Redesigning a minibinder against a Deinococcus ester cyclase

The starting design is an 87-residue minibinder that lays its second and third helices against a largely helical face of its target, an ester cyclase from Deinococcus.

Starting design: NELKKLFDELFEEIKKVKDFDDLFNELLEYEEEAEEKLEEIKEEYKKKGKSEEAIQEIVDEYYRLLEILYEAFDEQDEKIEKEEKKK

Target: MTVLSFSGLASAGGSGAPTAPSIHADSRAAQQNVVLARQFYLPFNTGDVSVYSRILTKDWVDDALQPGQALGPAGFTPVIHYFRATMPDLHVENMDITASGDRVVVRSVISGTPVSDFLGVAPNGKKISFRAIDIHQIKNGQIVYTWHLEDLFSAAAQLSAK

This is the structural model for those sequences.
């Protein structure tokens, strides 16, 4: 490892600084799974969901499902569209990725400025930033199950703060 | 543009990689190089007074090219696996 490869991380708090997640994967399968899991987040940043048909199985389970959300990419596409419509500046940054066996754990920060009601709060121009953890299970080169949790309490508190 | 030119070079380089450990490590290095280039372009745009919309357009292009790079990784990984199975 090059000694100076992390000097940019000291400036990673700025919008113009390069950032890369810490990656902990100790097998070829785990490394392949890291690359697969990284692609899951592209549509959050672009709005282009085309990758999901390749990387998610048709019966992919997004646990927990939103009320009325169907399984697979078909069910997740409206979720992506909802988030991007609500926060046109939506951004997901991967901070850490740990892969072992058929599992990949991703620690992320989600940010954006709501332009419509979000978490029961009317838009007020505030940019929010909240943490998320996803656990992806991969079989045969596709994600079959994702357990997710977002710190929505922090997001709501930020929106409600004076 | 400079971003597309860099990615075209990365697409060509990834096809030459014949070992998986090298492929994975090179992908990580390519991602860092591409992020650094994006930040350079964003700073240049800010200095030139480009709109936030123009800056967002180059960011969107970066992610589109990044997706293609991941696809190139997957394709090369498959080629490496096939070659390994022939042994």
């Amino acid at each position: 490892m090059t000694v100076l490869s992390f000097s940019g991380l000291a400036s990673a708090g700025g919008s113009g600084a390069p950032t890369a997640p810490s990656i902990h994967a100790d097998s070829r399968a785990a490394q392949q799974n890291v690359v697969l899991a990284r692609q899951f987040y592209l549509p959050f940043n672009t709005g282009d969901v085309s990758v999901y048909s390749r990387i998610l199985t048709k019966d992919w389970v997004d646990d927990a499902l939103q009320p009325g959300q169907a399984l697979g990419p078909a069910g997740f596409t409206p979720v992506i569209h909802y988030f991007r419509a609500t926060m046109p500046d939506l951004h997901v940054e991967n901070m850490d990725i740990t892969a072992s066996g058929d599992r990949v754990v991703v620690r992320s920060v989600i940010s954006g400025t709501p332009v419509s009601d979000f978490l029961g709060v009317a838009p007020n121009g505030k940019k929010i930033s909240f943490r998320a953890i996803d656990i992806h299970q991969i079989k045969n080169g596709q994600i079959v199950y994702t357990w997710h949790l977002e710190d929505l309490f922090s997001a709501a508190a930020q929106l409600s703060a004076k | 543009n400079e971003l597309k030119k860099l990615f075209d070079e990365l697409f060509e380089e990834i096809k030459k990689v014949k070992d998986f450990d090298d492929l994975f490590n090179e992908l990580l290095e390519y991602e860092e190089e591409a992020e650094e280039k994006l930040e350079e372009i964003k700073e240049e745009y800010k200095k030139k007074g480009k709109s936030e919309e123009a800056i967002q357009e180059i960011v969107d292009e970066y992610y589109r090219l990044l997706e293609i790079l991941y696809e190139a990784f997957d394709e090369q990984d498959e080629k490496i696996e096939k070659e390994e199975k022939k042994k």

The binder's Phe24, Leu27, Tyr70 and Phe73 gather around target Val35, while its acidic side chains pair with target Arg28, Arg38 and Arg54. All structures and outcomes here are computed rather than measured, so real binding may differ. Every substitution is in the binder, and each design is compared with the baseline, the best design so far.

1. What happens on changing Glu81 to Lys and Glu84 to Val? Result: The design is predicted to bind much more weakly. Glu81's hydrogen bond to target Gln32 and Glu84's salt bridge to target Arg28 both disappear. Removing negative charge near an arginine, and adding a positive one, is the likely cost.

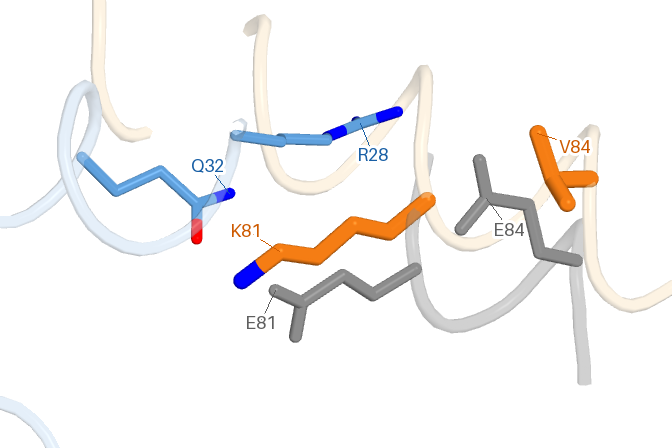
Glu81 to Lys and Glu84 to Val beside target Arg28 and Gln32, with old side chains gray, new ones orange and target residues blue. Throughout, dashed lines are the polar contacts of just the one model drawn; the text follows the consensus of the predictions, so the two can differ.

2. What about Glu39 to Ser with Asp77 to Glu? Result: Predicted affinity decreases. Serine gives up the contact with target Gly16, Ala17 and Pro18. Glu77 still hydrogen-bonds to target Gln32 but loses the Arg28 salt bridge, so keeping a charge need not keep its pairing.

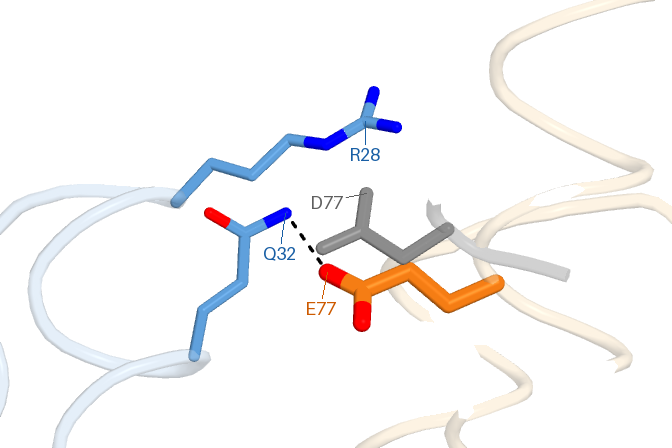
Asp77 to Glu beside target Arg28 and Gln32.

3. How do Glu67 to Trp and Ile80 to Asp fare? Result: They come out far behind in the prediction. Tryptophan spreads onto target Asp48 and Ser50, and Asp80 pairs with target Arg28 as Glu84 lets go of it. That salt bridge is merely traded, and the contacts leave the large drop unexplained.

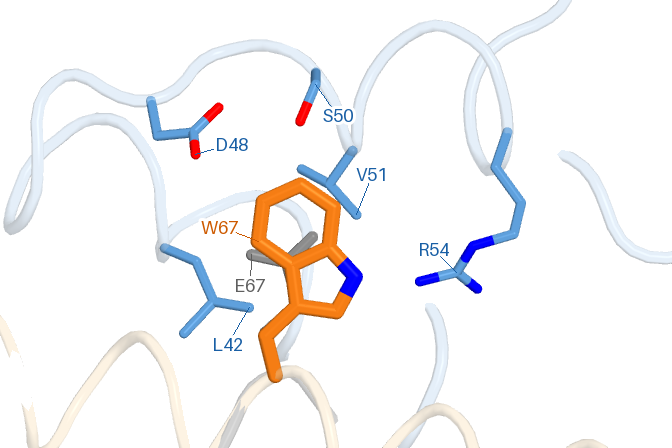
Glu67 to Trp with target Leu42, Asp48, Ser50 and Val51.

4. What follows from Leu28 to Tyr and Tyr70 to Thr? Result: The pair is expected to hurt considerably. Tyr28 rests against target Ala20 and Ile23, but Thr70 keeps only target Gln39, losing Val35 and Leu42. Packing gained at the edge probably cannot replace packing lost at the centre.

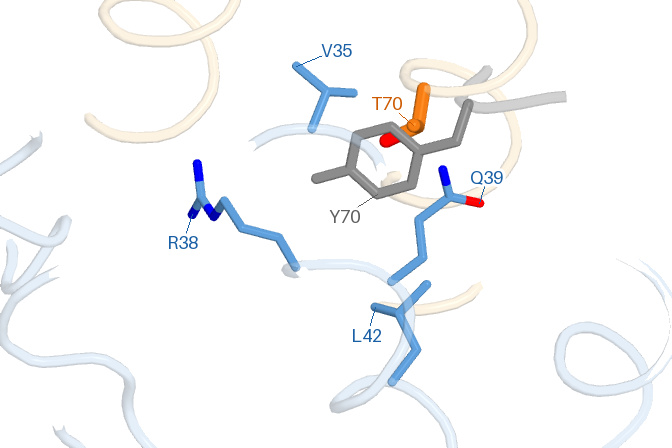
Tyr70 to Thr with target Val35, Gln39 and Leu42.

5. Suppose we change Leu27 to Glu, Glu67 to Lys and Tyr70 to Ala? Result: Predicted affinity decreases sharply, and the binder cannot be placed reliably. Leu27 and Tyr70 both cover target Val35 in the baseline, so a charge and a tiny side chain plausibly spoil that hydrophobic patch.

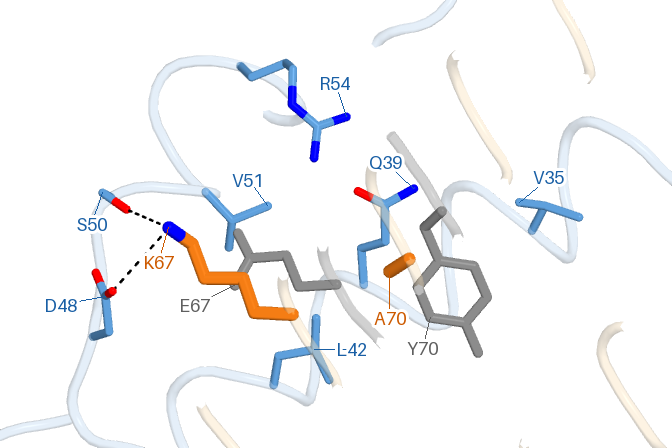
Glu67 to Lys and Tyr70 to Ala with target Val35, Leu42 and Arg54.

6. Where do Glu71 to Asp and Ile80 to Phe leave us? Result: This design is predicted to bind more weakly. Asp71 keeps the salt bridge to target Arg54, and Phe80, like isoleucine, only grazes target Arg28. The binder's Asp77 loses its packing against target Gln32, but no clear cause emerges.

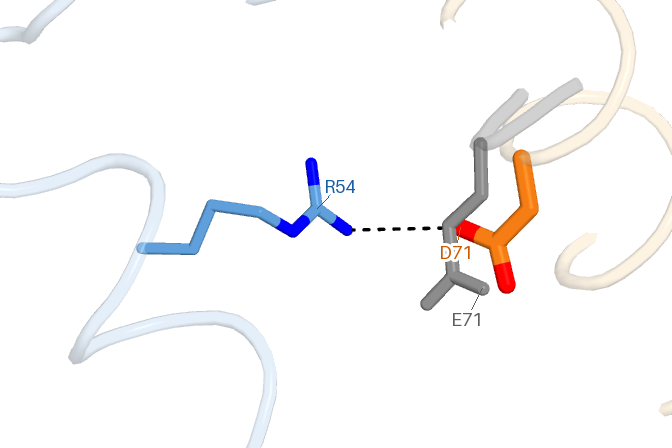
Glu71 to Asp beside target Arg54.

7. What do Glu35 to Leu and Lys87 to Gln do? Result: Predicted affinity increases, and both enter the baseline. Leu35 holds target Pro18 and adds Thr19, while binder position 87 has no lasting contact before or after. A nonpolar side chain probably suits the proline ring, though neither substitution is tested alone.

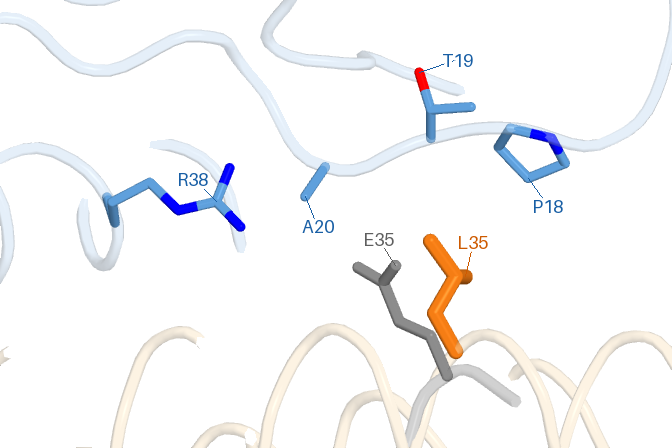
Glu35 to Leu with target Pro18, Thr19 and Ala20.

8. And Phe24 to Ser with Tyr70 to Lys? Result: The design falls far behind in the prediction, with no dependable placement. In the baseline, Phe24 lies against target Gln31 and Val35, while Tyr70 meets target Gln39 and Leu42 and hydrogen-bonds to Arg38. Losing both rings likely strips away too much central packing.

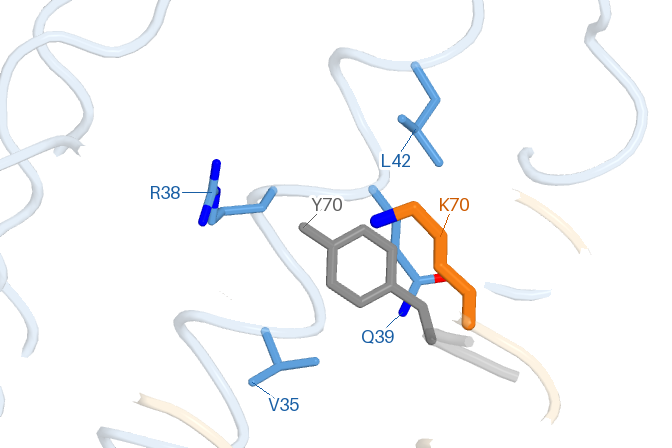
Tyr70 to Lys with target Val35, Arg38, Gln39 and Leu42.

9. What comes of Phe24 to Trp and Asp74 to Phe? Result: The design is predicted to bind more tightly and becomes the baseline. Trp24 keeps target Gln31 and Val35 and also reaches Ile23 and Val34. Phe74 exchanges polar links to target Gln39 and Arg54 for contact with Gln32, Val35 and Leu36. Together they probably bury more nonpolar surface.

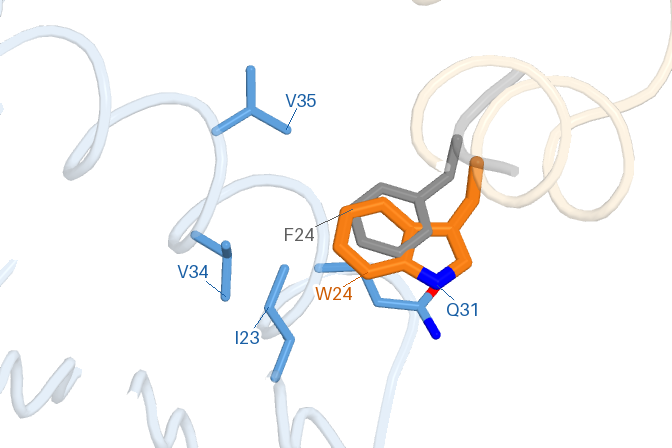
Phe24 to Trp with target Ile23, Gln31, Val34 and Val35.

10. How about Glu67 to Ala, Tyr70 to Ile and Lys82 to Glu? Result: Predicted affinity is about unchanged, and the baseline stays. Ala67 loses a salt bridge to target Arg54, Ile70 loses target Arg38 but retains Val35 and Gln39, and position 82 remains off the interface. Isoleucine's hydrophobic bulk may suffice, perhaps aided by a new hydrogen bond from Glu71 to target Gln39.

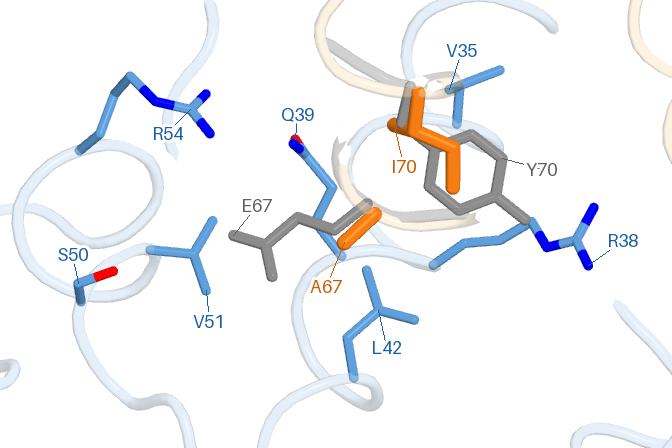
Tyr70 to Ile and Glu67 to Ala with target Val35, Arg38, Gln39 and Arg54.

11. What if we change Phe20 to Ala and Phe73 to Ile? Result: Binding is predicted to be much weaker, and no trustworthy arrangement emerges. The baseline's Phe20 lies across target Arg28, Gln31 and Gln32, and its Phe73 touches target Val35. Smaller side chains presumably leave gaps there.

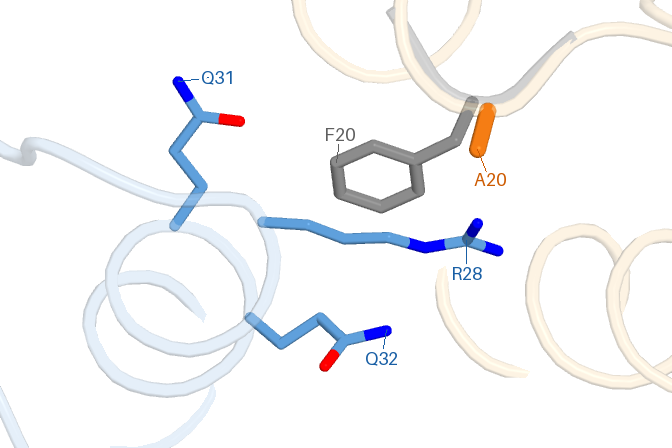
Phe20 to Ala, overlaid on the earlier design's pose, with target Arg28, Gln31 and Gln32.

12. What is the effect of Glu31 to Gly, Tyr63 to Phe and Glu81 to Gln? Result: They are expected to hurt greatly, and the binder's position becomes uncertain. Glycine cannot pair with target Arg38 and may loosen the helix, while phenylalanine lacks the hydroxyl for hydrogen bonds to target His91 and Glu93. Glu81 makes little contact in this baseline, but the blame cannot be divided.

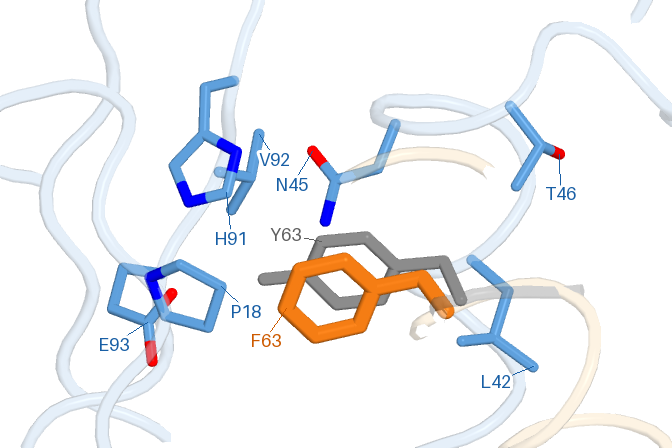
Tyr63 to Phe, overlaid on the earlier design's pose, with target Asn45, His91 and Glu93.

13. How do Phe73 to Tyr and Asp77 to Met compare with the baseline? Result: They come out behind in the prediction. Tyr73 still meets target Val35, whereas Met77 touches target Gln32 without the hydrogen bond or the Arg28 salt bridge. As in design 2, losing that bridge may matter.

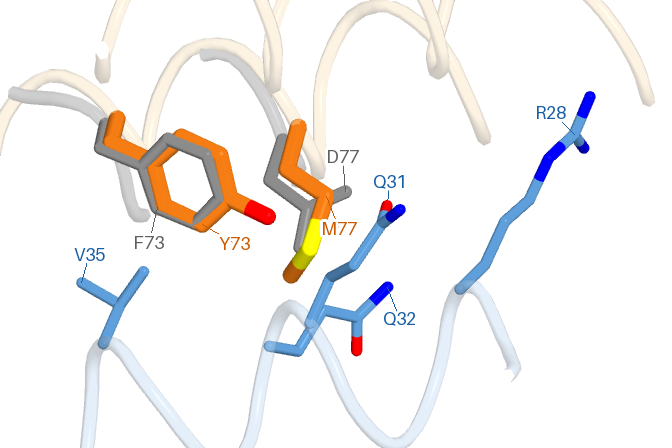
Phe73 to Tyr and Asp77 to Met with target Arg28, Gln32 and Val35.

14. What about Glu67 to Asp with Phe74 to Asn? Result: The prediction is roughly level, so neither is kept. Asp67 retains target Leu42 and Arg54, and both it and Glu71 gain hydrogen bonds to target Gln39. These may offset the packing lost around target Val35, which Asn74 only brushes.

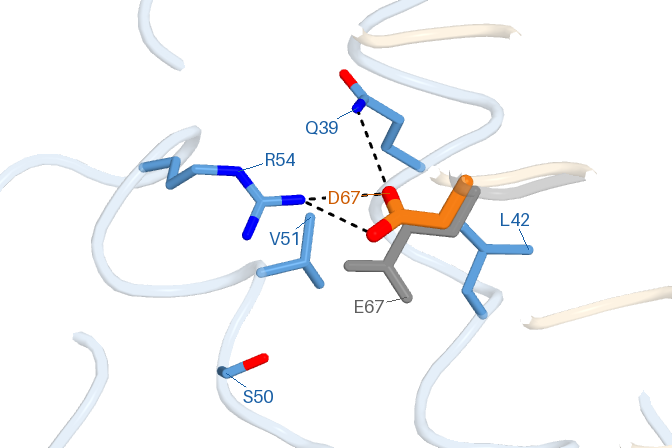
Glu67 to Asp with target Gln39, Leu42 and Arg54.

15. Suppose we change Glu31 to Lys and Glu81 to Thr? Result: Predicted affinity decreases steeply. The binder sits differently, with Lys31 at target Asp96 and Thr98, and Thr81 against target Phe153. Reversing the charge that paired with target Arg38 plausibly disfavors the original arrangement.

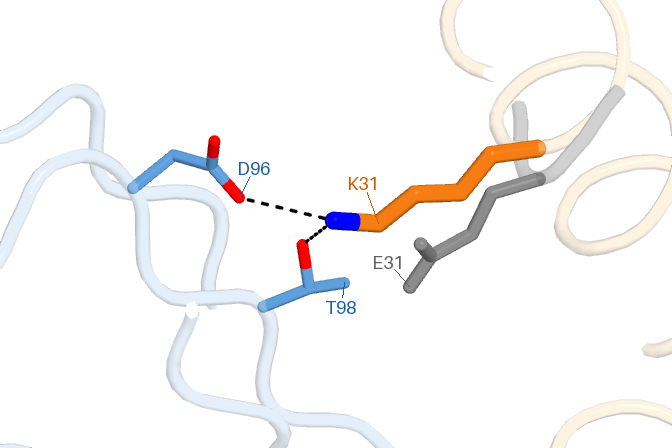
Glu31 to Lys, with the old binder overlaid on the new pose, beside target Asp96 and Thr98.

16. What follows from Gln56 to Ile, Asp60 to Ile and Ala72 to Leu? Result: The design comes out ahead in the prediction and becomes the baseline. Ile56 settles against target Asp89 and Ile60 against target Thr46, where their predecessors make little or no contact. This probably extends the interface. Leu72 makes no lasting target contact, so any contribution may lie within the binder.

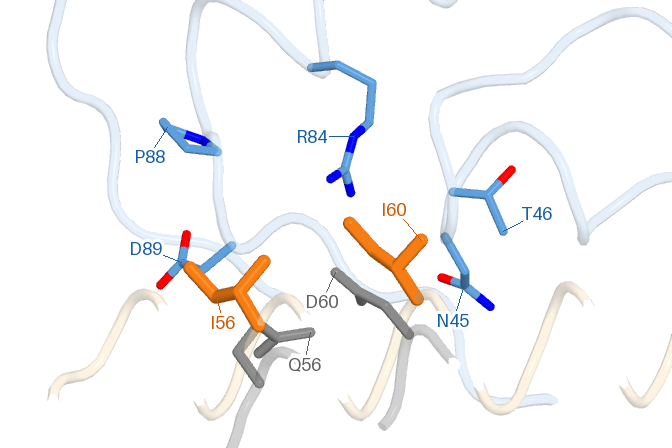
Asp60 to Ile and Gln56 to Ile with target Asn45, Thr46 and Asp89.

17. What do Trp24 to Lys and Leu35 to Met do? Result: The binder is predicted to bind far more weakly and has no reliable placement. Trp24 covers target Ile23, Gln31, Val34 and Val35 in the baseline, a mostly nonpolar patch that likely suits lysine poorly. Replacing Leu35 beside target Pro18 and Thr19 may also contribute.

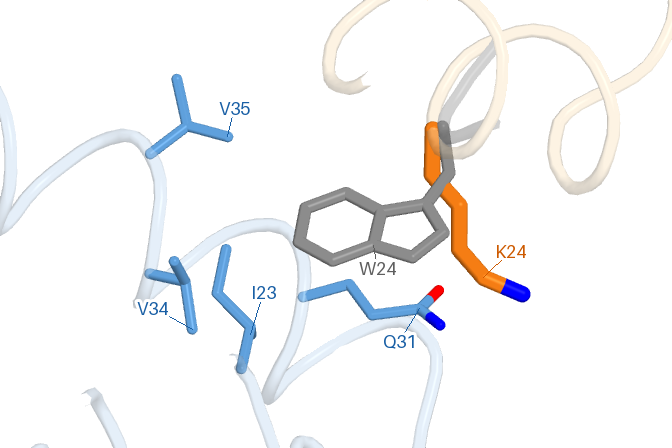
Trp24 to Lys, overlaid on the earlier design's pose, with target Ile23, Gln31, Val34 and Val35.

The best overall is design 16, predicted to bind much more tightly than the start, with a confidently modelled interface. It carries Phe24 to Trp, Glu35 to Leu, Gln56 to Ile, Asp60 to Ile, Ala72 to Leu, Asp74 to Phe and Lys87 to Gln.

Final design: NELKKLFDELFEEIKKVKDFDDLWNELLEYEEEALEKLEEIKEEYKKKGKSEEAIIEIVIEYYRLLEILYELFFEQDEKIEKEEKKQ

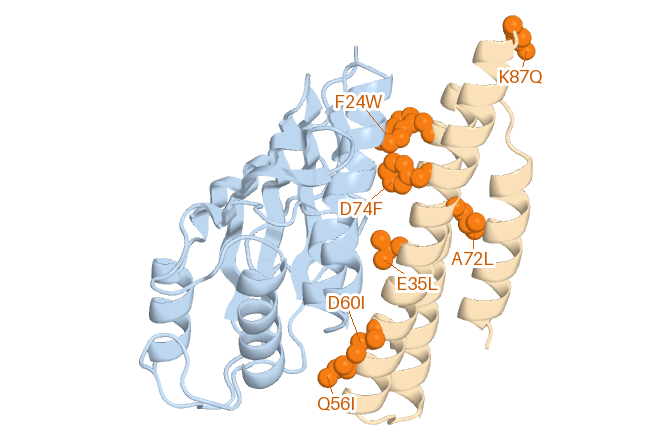
The final complex, with the target pale blue, the binder pale orange and side chains that differ from the start as orange spheres.

What, then, does this target want? Substitutions are always tested in groups, so single-position preferences are inferences. The predictions favor a hydrophobic centre on the target helix bearing Val35, built from the binder's Phe20, Trp24, Leu27, Phe73 and a bulky residue at 70, either tyrosine or isoleucine. Binder position 74 is more forgiving. At the edges, they favor nonpolar side chains at binder positions 35, 56 and 60, and Tyr63 hydrogen-bonded to target His91.

Around that centre, they favor acids facing the target's arginines: Glu31 for Arg38, Asp77 and Glu84 for Arg28, and Glu71, with the more replaceable Glu67, for Arg54. They disfavor small or charged replacements at binder positions 20, 24, 27 and 70, and removing or reversing the charges that meet target Arg28 and Arg38.